# Mutations at the interface between a minibinder and an outer membrane beta-barrel protein

The target was an outer membrane protein beta-barrel domain-containing protein, possibly a single domain of it, with this sequence: MKNSLIALALAAALPFTASAAENLSYNYAEADYAKTDVDGIKADGWGVKGSYGFLPNFHAFGEYSRQEVDHTNIKVDQWKVGAGYNVEIAPSTDFVARVAYQKFDRKHGLDFNGYSAEAGIRTAFGAHAEVYGMVGYEDYAKKHGVDIDGQWYGRLGGQVKLNQNWGLNGELKMNRHGDKEYTVGPRFSW

The starting design was a minibinder of 93 residues: GPKVKVWYDDDNLIIVEIKNIGGEKALEVAKKLHERVKEKYGEKIPNDEDFFLFHKKGDESRLYQAFLVNPNVEIDIEELKEEVKKIVEEVLQ

The predicted pose of the binder on its target:
């Protein structure tokens, strides 16, 4: 009885007793160069990312990108919108979990919508840098007679901060098949 | 060997699926198919921009292409399927 009550009280307290770690803002906008490599087929283009903290432990986020497959005029639009949970679990370190609705789309063609869920760690190194790593799963609804299998993926990224508002962020997303997506660009945080 | 399927998804969207083709070979097929559709079906299929999806399911690589057909126009999908097979053979030898 006593151990169960203590464990329940501790579990109930952890998710709601801390906010983001100092120097980890969930209020930012980012513009990126984006590049993708799937089985030797390459694409590149641009993207934007945004995040807004609306409660001590919660944020909303979104991403959009447009890339063109190299040596073609084929363009792929991708966007994602979701919400996340963030809580400081150690000095300068947050646990982060996110869920999102996501879609990739072609002009005059097929589109697919899906969902992702991911969790991981984001940590700051003073006011000068941060790194994060996430593991996630994404899947798309069967559409047009086509079924895109769900996939586990990882994301690894970091930022070098020039001042309290501006930094340069880079990120790699990779799945089990070695498909890769890179982004790099300025991030404005507040 | 590569396996080809072609079907209508809606009245005006045709899906081409090619299984067991990967990487740069799949891209070459996509480019050649785009050109062949422009040459043979240009009035019926506005092909300014292709849909292209490359997907790996287990050990099997798959290429999908979609073509938007003008309203009230029909394409002989069995004829298109044979054209796709010819292109695959040309690319793979």

All structures and binding outcomes described here were computed, and none was measured.

The site combined target strands and loops. In the starting model, the binder's third strand laid Leu53 against target Phe104, Phe112 and Ile148, and Phe54 against Val38, Asp39 and Ile41, while His55 and Lys57 engaged target Asp149. The preceding binder loop, from Glu49 to Phe52, met target Ile41, Ile74, Arg106, Lys107 and Leu110. Around this centre, the binder's first strand reached the target loop from His144 to Val146, its first helix reached Asp39 and His71, and its fourth strand reached His108, Leu110 and Val146.

## Trial 1: Trp7Leu and Phe51Met

Our model estimated that Trp7Leu with Phe51Met did not appreciably change binding. In the binder's first strand, Trp7 had hydrogen-bonded to the backbone of target His144 and rested against Gly145 and Val146. Leucine, which has no side-chain donor, kept only Val146. In the binder loop, methionine exchanged the contacts of Phe51 with target Arg106 and Leu110 for one with His108.

Binder Asp9 also lost target His144, and Phe52 lost Ile41, but binder Tyr8 and Ile15 settled against His144, perhaps compensating. The starting design remained the running best.

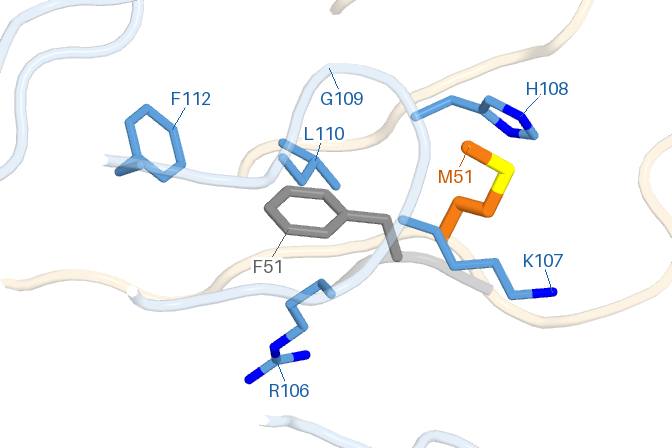
Phe51Met is shown near target Arg106, His108 and Leu110, with the old side chain in gray, the new one in orange and target residues in blue. Throughout, dashed lines are the polar contacts of just the one model drawn; the discussion ignores those that don't recur across predictions.

## Trial 2: Pro46Ile

With Pro46Ile, the binder was predicted to hold the target about as firmly as before. Neither residue made a steady target contact from this loop position, although binder Gly23 gained a backbone-to-backbone hydrogen bond with target Asp39. The loop apparently did not depend on the rigidity of proline. The running best was unchanged.

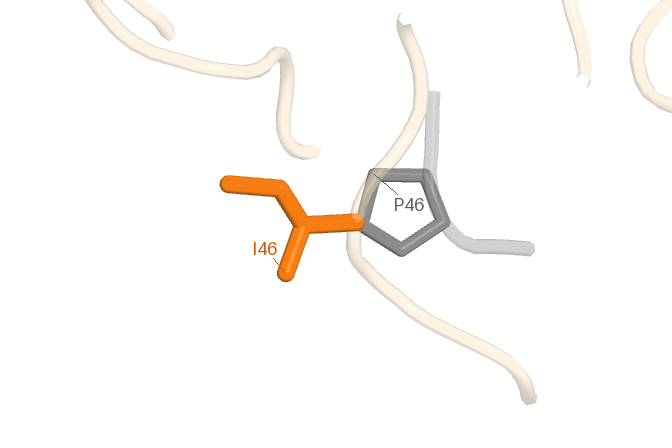
Pro46Ile is shown with the old binder laid onto the new pose and no target residue close enough to be drawn.

## Trial 3: Asp9Pro

The modelled interaction between the target and the Asp9Pro variant was essentially unaffected. Asp9, in the binder's first strand, had both touched and hydrogen-bonded to target His144, whereas proline kept only the packing. Binder Lys31 lost its hydrogen bond to the backbone of target His71, while binder Leu13 and Ile15 gained contacts with His144 and Val146, respectively. Nonpolar packing may have stood in for the polar bonds. The mutation was not kept.

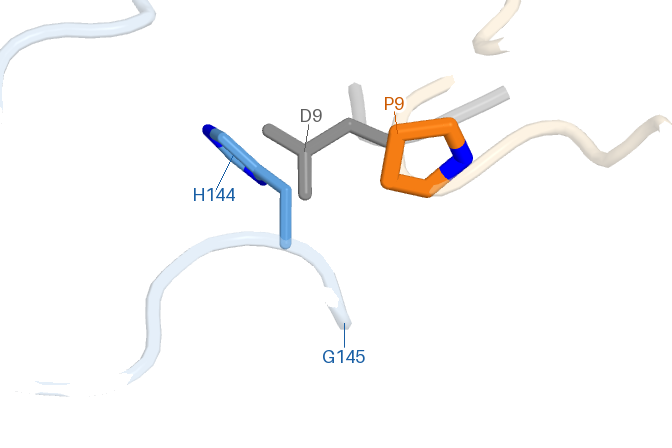
Asp9Pro is shown beside target His144 and Gly145.

## Trial 4: Lys31Thr

For Lys31Thr, predicted binding stayed about the same. From the binder's first helix, the long lysine had lain against target His71 and hydrogen-bonded to its backbone. The shorter threonine made no steady contact. Such a bond probably contributed little, since a flexible lysine gives up both mobility and water to form it. The starting design was retained.

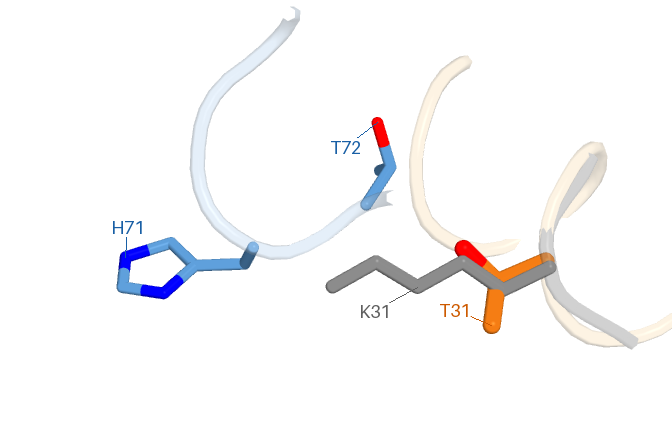
Lys31Thr is shown near target His71 and Thr72.

## Trial 5: Trp7Asp

By our model's estimate, Trp7Asp made little difference to binding. The small, charged aspartate lost all of the tryptophan's contacts with target His144, Gly145 and Val146. Meanwhile, binder Asp11 and Ile15 came against His144, and Phe51 reached target Phe112. As in trial 1, other binder residues met His144 once the indole was gone, suggesting that this loop could be accommodated in several ways. The running best stood.

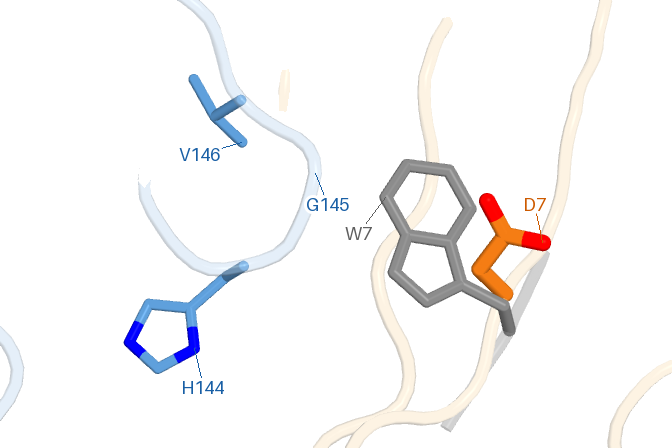
Trp7Asp is shown with target His144, Gly145 and Val146.

## Trial 6: Gly23Ile and Glu49His

With Gly23Ile and Glu49His, the binder was expected to hold the target less firmly. Gly23, in the first helix, had made a backbone hydrogen bond to target Asp39, and Glu49, in the loop, had lain against target Lys107. The variant could not be placed reliably, so its contacts were unknown. A branched side chain may have crowded Asp39, or removing the acid beside Lys107 may have been costly. The trial could not separate these possibilities, and both mutations were discarded.

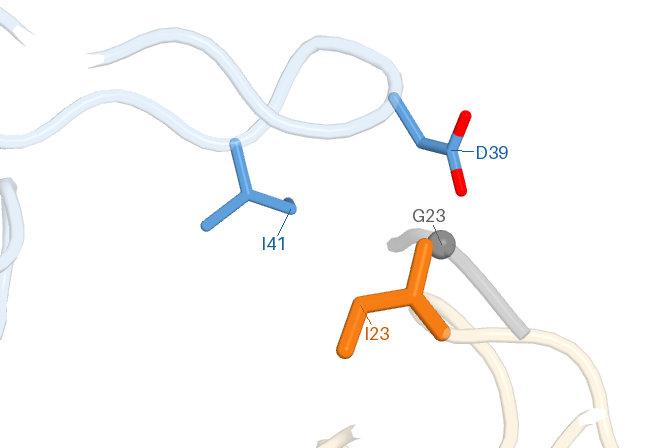
Gly23Ile is shown near target Asp39 and Ile41.

## Trial 7: Phe51Val

The computed interaction with the Phe51Val variant was about as favorable as that with the running best. Valine kept this loop position's contacts with target Arg106 and Leu110 and added Lys107 and His108. However, binder Phe52 lost target Ile41, and Phe54 lost Val38 and Asp39. The gain on one side may have been offset by looser aromatic packing on the other. Valine was not adopted.

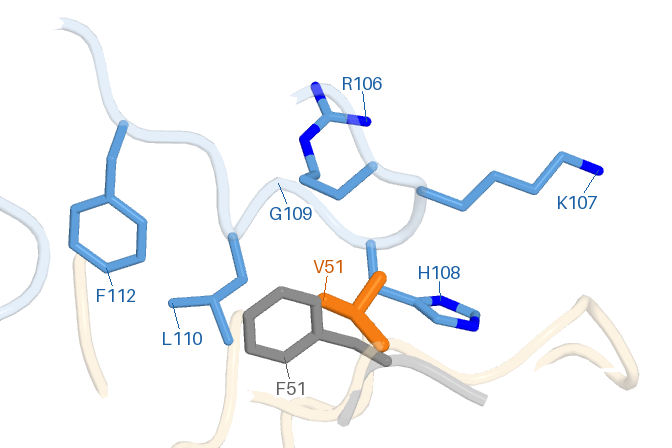
Phe51Val is shown beside the target segment from Arg106 to Phe112.

## Trial 8: Gly23Phe and Phe51Tyr

Predicted binding suffered when Gly23Phe was combined with Phe51Tyr. The first mutation put a ring where the binder's helix had bonded to target Asp39, and the second added a hydroxyl to the ring that had met target Arg106 and Leu110. No dependable arrangement of the complex emerged. As in trial 6, Gly23 had been replaced, which cast suspicion on that position without clearing the second mutation. Neither was kept.

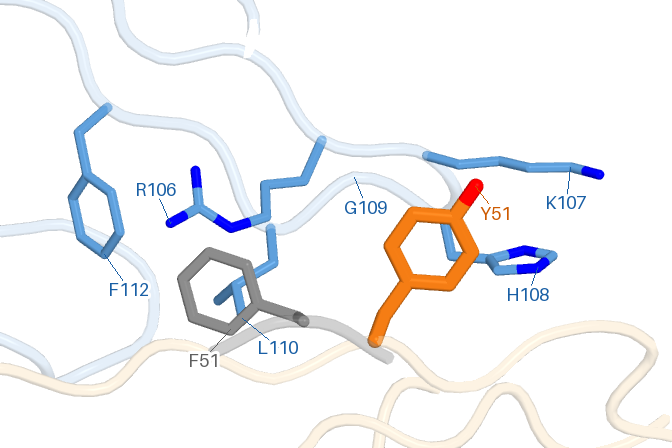
Phe51Tyr is shown with target Arg106, Lys107, His108, Gly109, Leu110 and Phe112.

## Trial 9: Asp48His

Our model estimated that Asp48His left binding much as it was. The aspartate in this binder loop had no steady target partner, and histidine only grazed target His108. Binder Lys31 lost its packing against target His71, and Phe52 lost Ile41. Position 48 seemed too peripheral for its charge to matter much, and the starting design stayed in place.

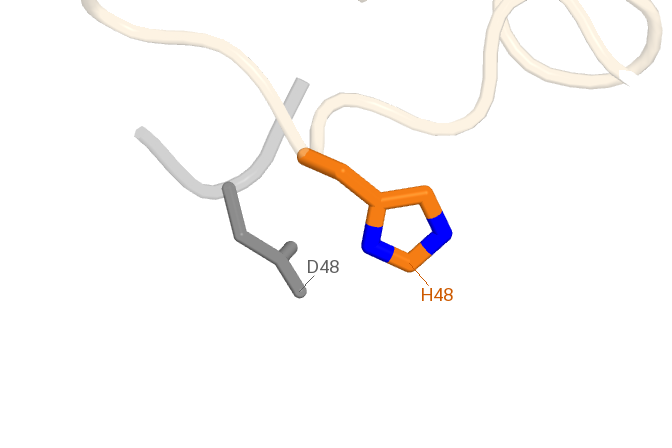
Asp48His is shown with the old binder superposed on the new pose, where no target residue is near enough to be drawn.

## Trial 10: Gly23Asp

With Gly23Asp, the binder's predicted hold on the target weakened. The model again failed to settle on a trustworthy complex, this time with position 23 as the only change. Aspartate could have been repelled by target Asp39, but charge would not account for the isoleucine and phenylalanine variants. An inference fitting all three was that the backbone's close approach to Asp39 left little room for a side chain, or required a conformation easiest for glycine. Gly23 was retained.

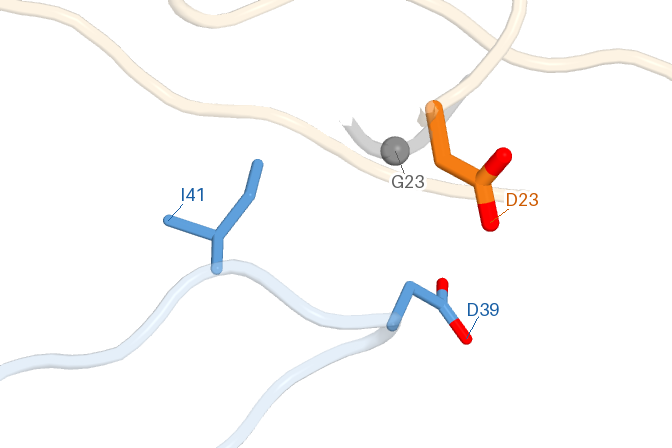
Gly23Asp is shown near target Asp39 and Ile41.

## Trial 11: Phe51His

The predicted interaction between the target and the Phe51His variant was largely unaffected. Histidine gave up the phenylalanine's contacts with target Arg106 and Leu110, instead lying against His108 and hydrogen-bonding to the backbone of Lys107. Binder Leu13 also gained target His144. Methionine, valine and histidine had now all been tolerated, suggesting that the phenyl ring offered no special advantage. The running best did not change.

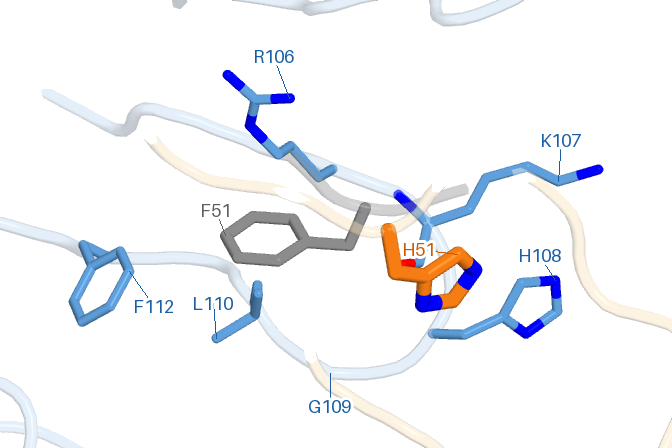
Phe51His is shown beside the target segment from Arg106 to Phe112, including Lys107 and His108.

## Trial 12: Asp9Glu and Lys31Phe

For Asp9Glu together with Lys31Phe, computed binding declined. Glutamate lengthened the acid that had bonded to target His144, and phenylalanine put a rigid ring where lysine had bonded to the backbone of target His71. The variant's placement was too uncertain to assign contacts. Trials 3 and 4 had shown that each bond could be spared, so poor accommodation of a larger side chain was plausible, though neither mutation could be singled out. Both were dropped.

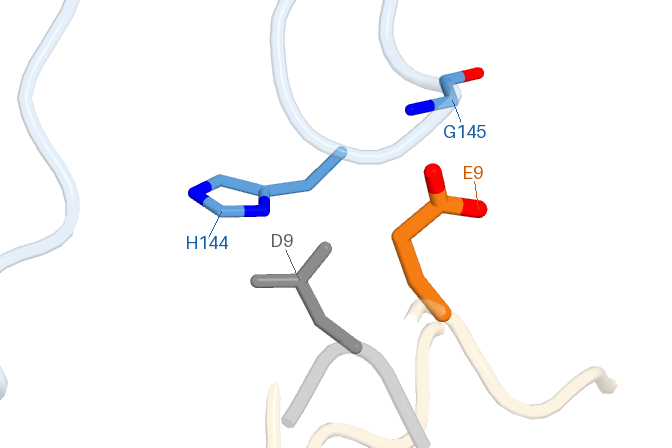
Asp9Glu is shown near target His144 and Gly145.

## Trial 13: Ile15Ala and Leu27Phe

Our model estimated that Ile15Ala with Leu27Phe had little net effect on binding. In the binder's second strand, alanine lost the isoleucine's contact with target Leu110. In the first helix, Leu27 had only skimmed target Val69, Asp70 and Thr72, whereas the larger phenylalanine nestled against Ile41, Val69 and Thr72.

Binder His55 gained target Val146, but the hydrogen bonds from binder Trp7 and Asp9 to His144, and from Lys31 to His71, disappeared. Gains and losses may have cancelled, and the pair was not carried forward.

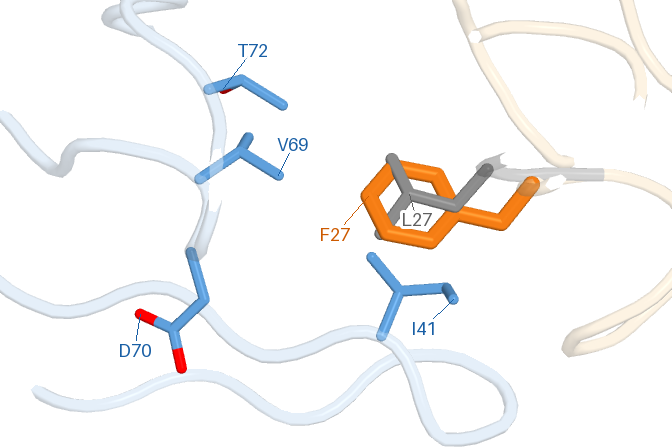
Leu27Phe is shown with target Ile41, Val69, Asp70 and Thr72.

## Trial 14: Leu68Met

With Leu68Met, the binder was modelled as holding the target about as firmly. Both side chains rested against target His108 from the binder's fourth strand, and binder Glu49 also came into contact with that histidine. Exchanging one nonpolar residue for another of similar size changed little chemically, which probably explained the result. The starting design was still the running best.

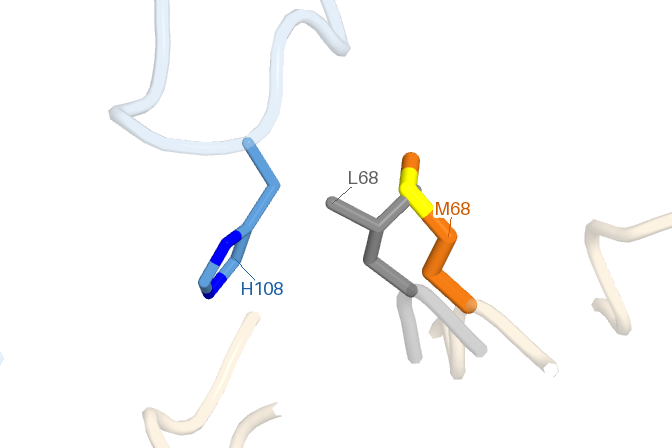
Leu68Met is shown beside target His108.

## Trial 15: Phe51Gly

The predicted interaction between the target and the Phe51Gly variant benefited. Glycine only brushed target Arg106 and Leu110, against which the ring had packed. In the binder's helix, Leu27 gained target Val69, and Lys31 gained Thr72 while losing its hydrogen bond to the backbone of His71.

The local contacts did not explain the improvement. Because methionine, valine and histidine had brought no gain, the loop may have needed the backbone freedom of glycine, or no side chain at all, to let the binder settle. This variant became the running best.

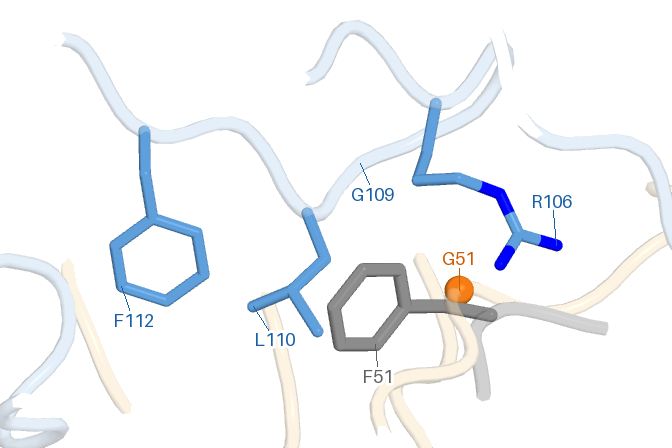
Phe51Gly is shown near target Arg106, Gly109, Leu110 and Phe112.

## Trial 16: Pro46Ile and Leu68Glu

When Pro46Ile and Leu68Glu were added, predicted binding improved. In the running best, Leu68 had been only marginally in contact with target His108, and glutamate now lay against it. Ile46 grazed the same histidine, where proline had made no steady contact. Binder Ala66 also gained His108, and Asp50 regained target Ile74.

A carboxylate can accept a hydrogen bond from histidine, which might explain an advantage over leucine and methionine. However, Leu68Glu was never tried alone, and Pro46Ile had been neutral only in a design retaining Phe51, so the credit belonged to the pair. Both joined Phe51Gly in the running best.

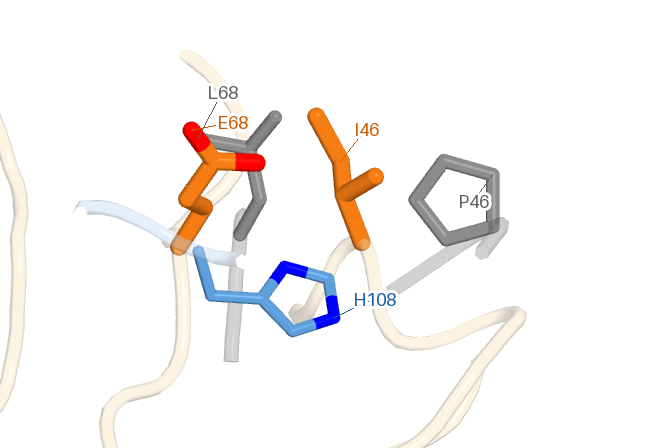
Leu68Glu and Pro46Ile are shown with target His108.

## Trial 17: Gly58Asp

Our model estimated that Gly58Asp strengthened binding. In the running best, Gly58, in the loop after the binder's third strand, had made a backbone hydrogen bond to target Asp149. Aspartate preserved that bond but brought a negative charge close to the target's own, which would ordinarily be unfavorable. The contacts therefore did not account for the gain, although a less flexible backbone might have steadied the existing bond. The mutation was carried forward.

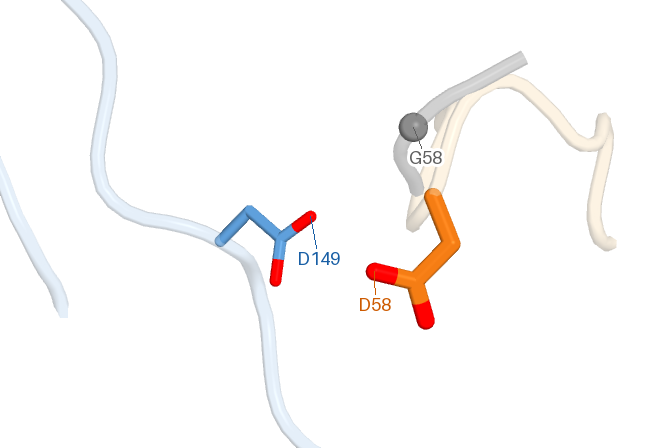
Gly58Asp is shown beside target Asp149.

## The final design

The best design overall carried Pro46Ile, Phe51Gly, Gly58Asp and Leu68Glu. It was predicted to bind far better than the starting design, with a confidently modelled interface. Its sequence was: GPKVKVWYDDDNLIIVEIKNIGGEKALEVAKKLHERVKEKYGEKIINDEDGFLFHKKDDESRLYQAFEVNPNVEIDIEELKEEVKKIVEEVLQ

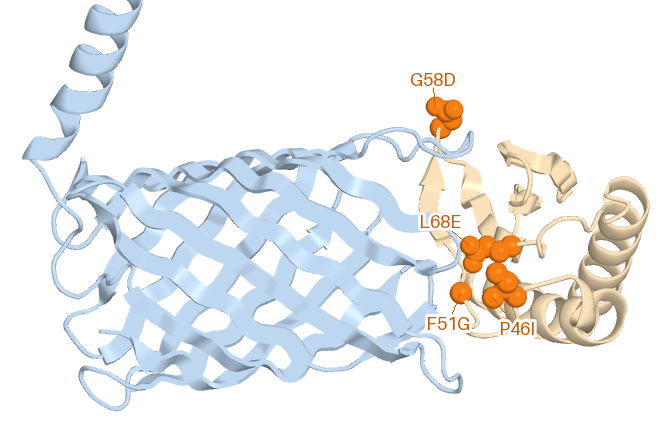
The whole final complex is shown with the target in pale blue, the binder in pale orange and the side chains that differ from the start as orange spheres.

## What the target wants from a binder

The predictions favored a hydrophobic centre. In the final model, binder Phe52 met target Ile41, Val69 and Ile74, Leu53 met Phe104, Arg106, Phe112 and Ile148, and Phe54 met Val38, Asp39 and Ile41. Charged partners bordered it, with binder Lys57 forming salt bridges to target Asp147 and Asp149, and Glu49 to Lys107. The case for these side chains rested on their modelled contacts, since none was mutated alone.

The trials favored glycine at binder position 23, where the backbone bonded to target Asp39, and at position 51, beside Arg106 and Leu110. They also favored aspartate over glycine at 58, and isoleucine at 46 together with glutamate at 68, which hydrogen-bonded to target His108 in the final model. Positions 7, 9, 31 and 48 were more forgiving.

The changes to avoid, according to the predictions, were replacing Gly23 and combining Asp9Glu with Lys31Phe. Extra contacts at a mutated position did not by themselves improve predicted binding, so each mutation was best judged by its effect on the whole interface.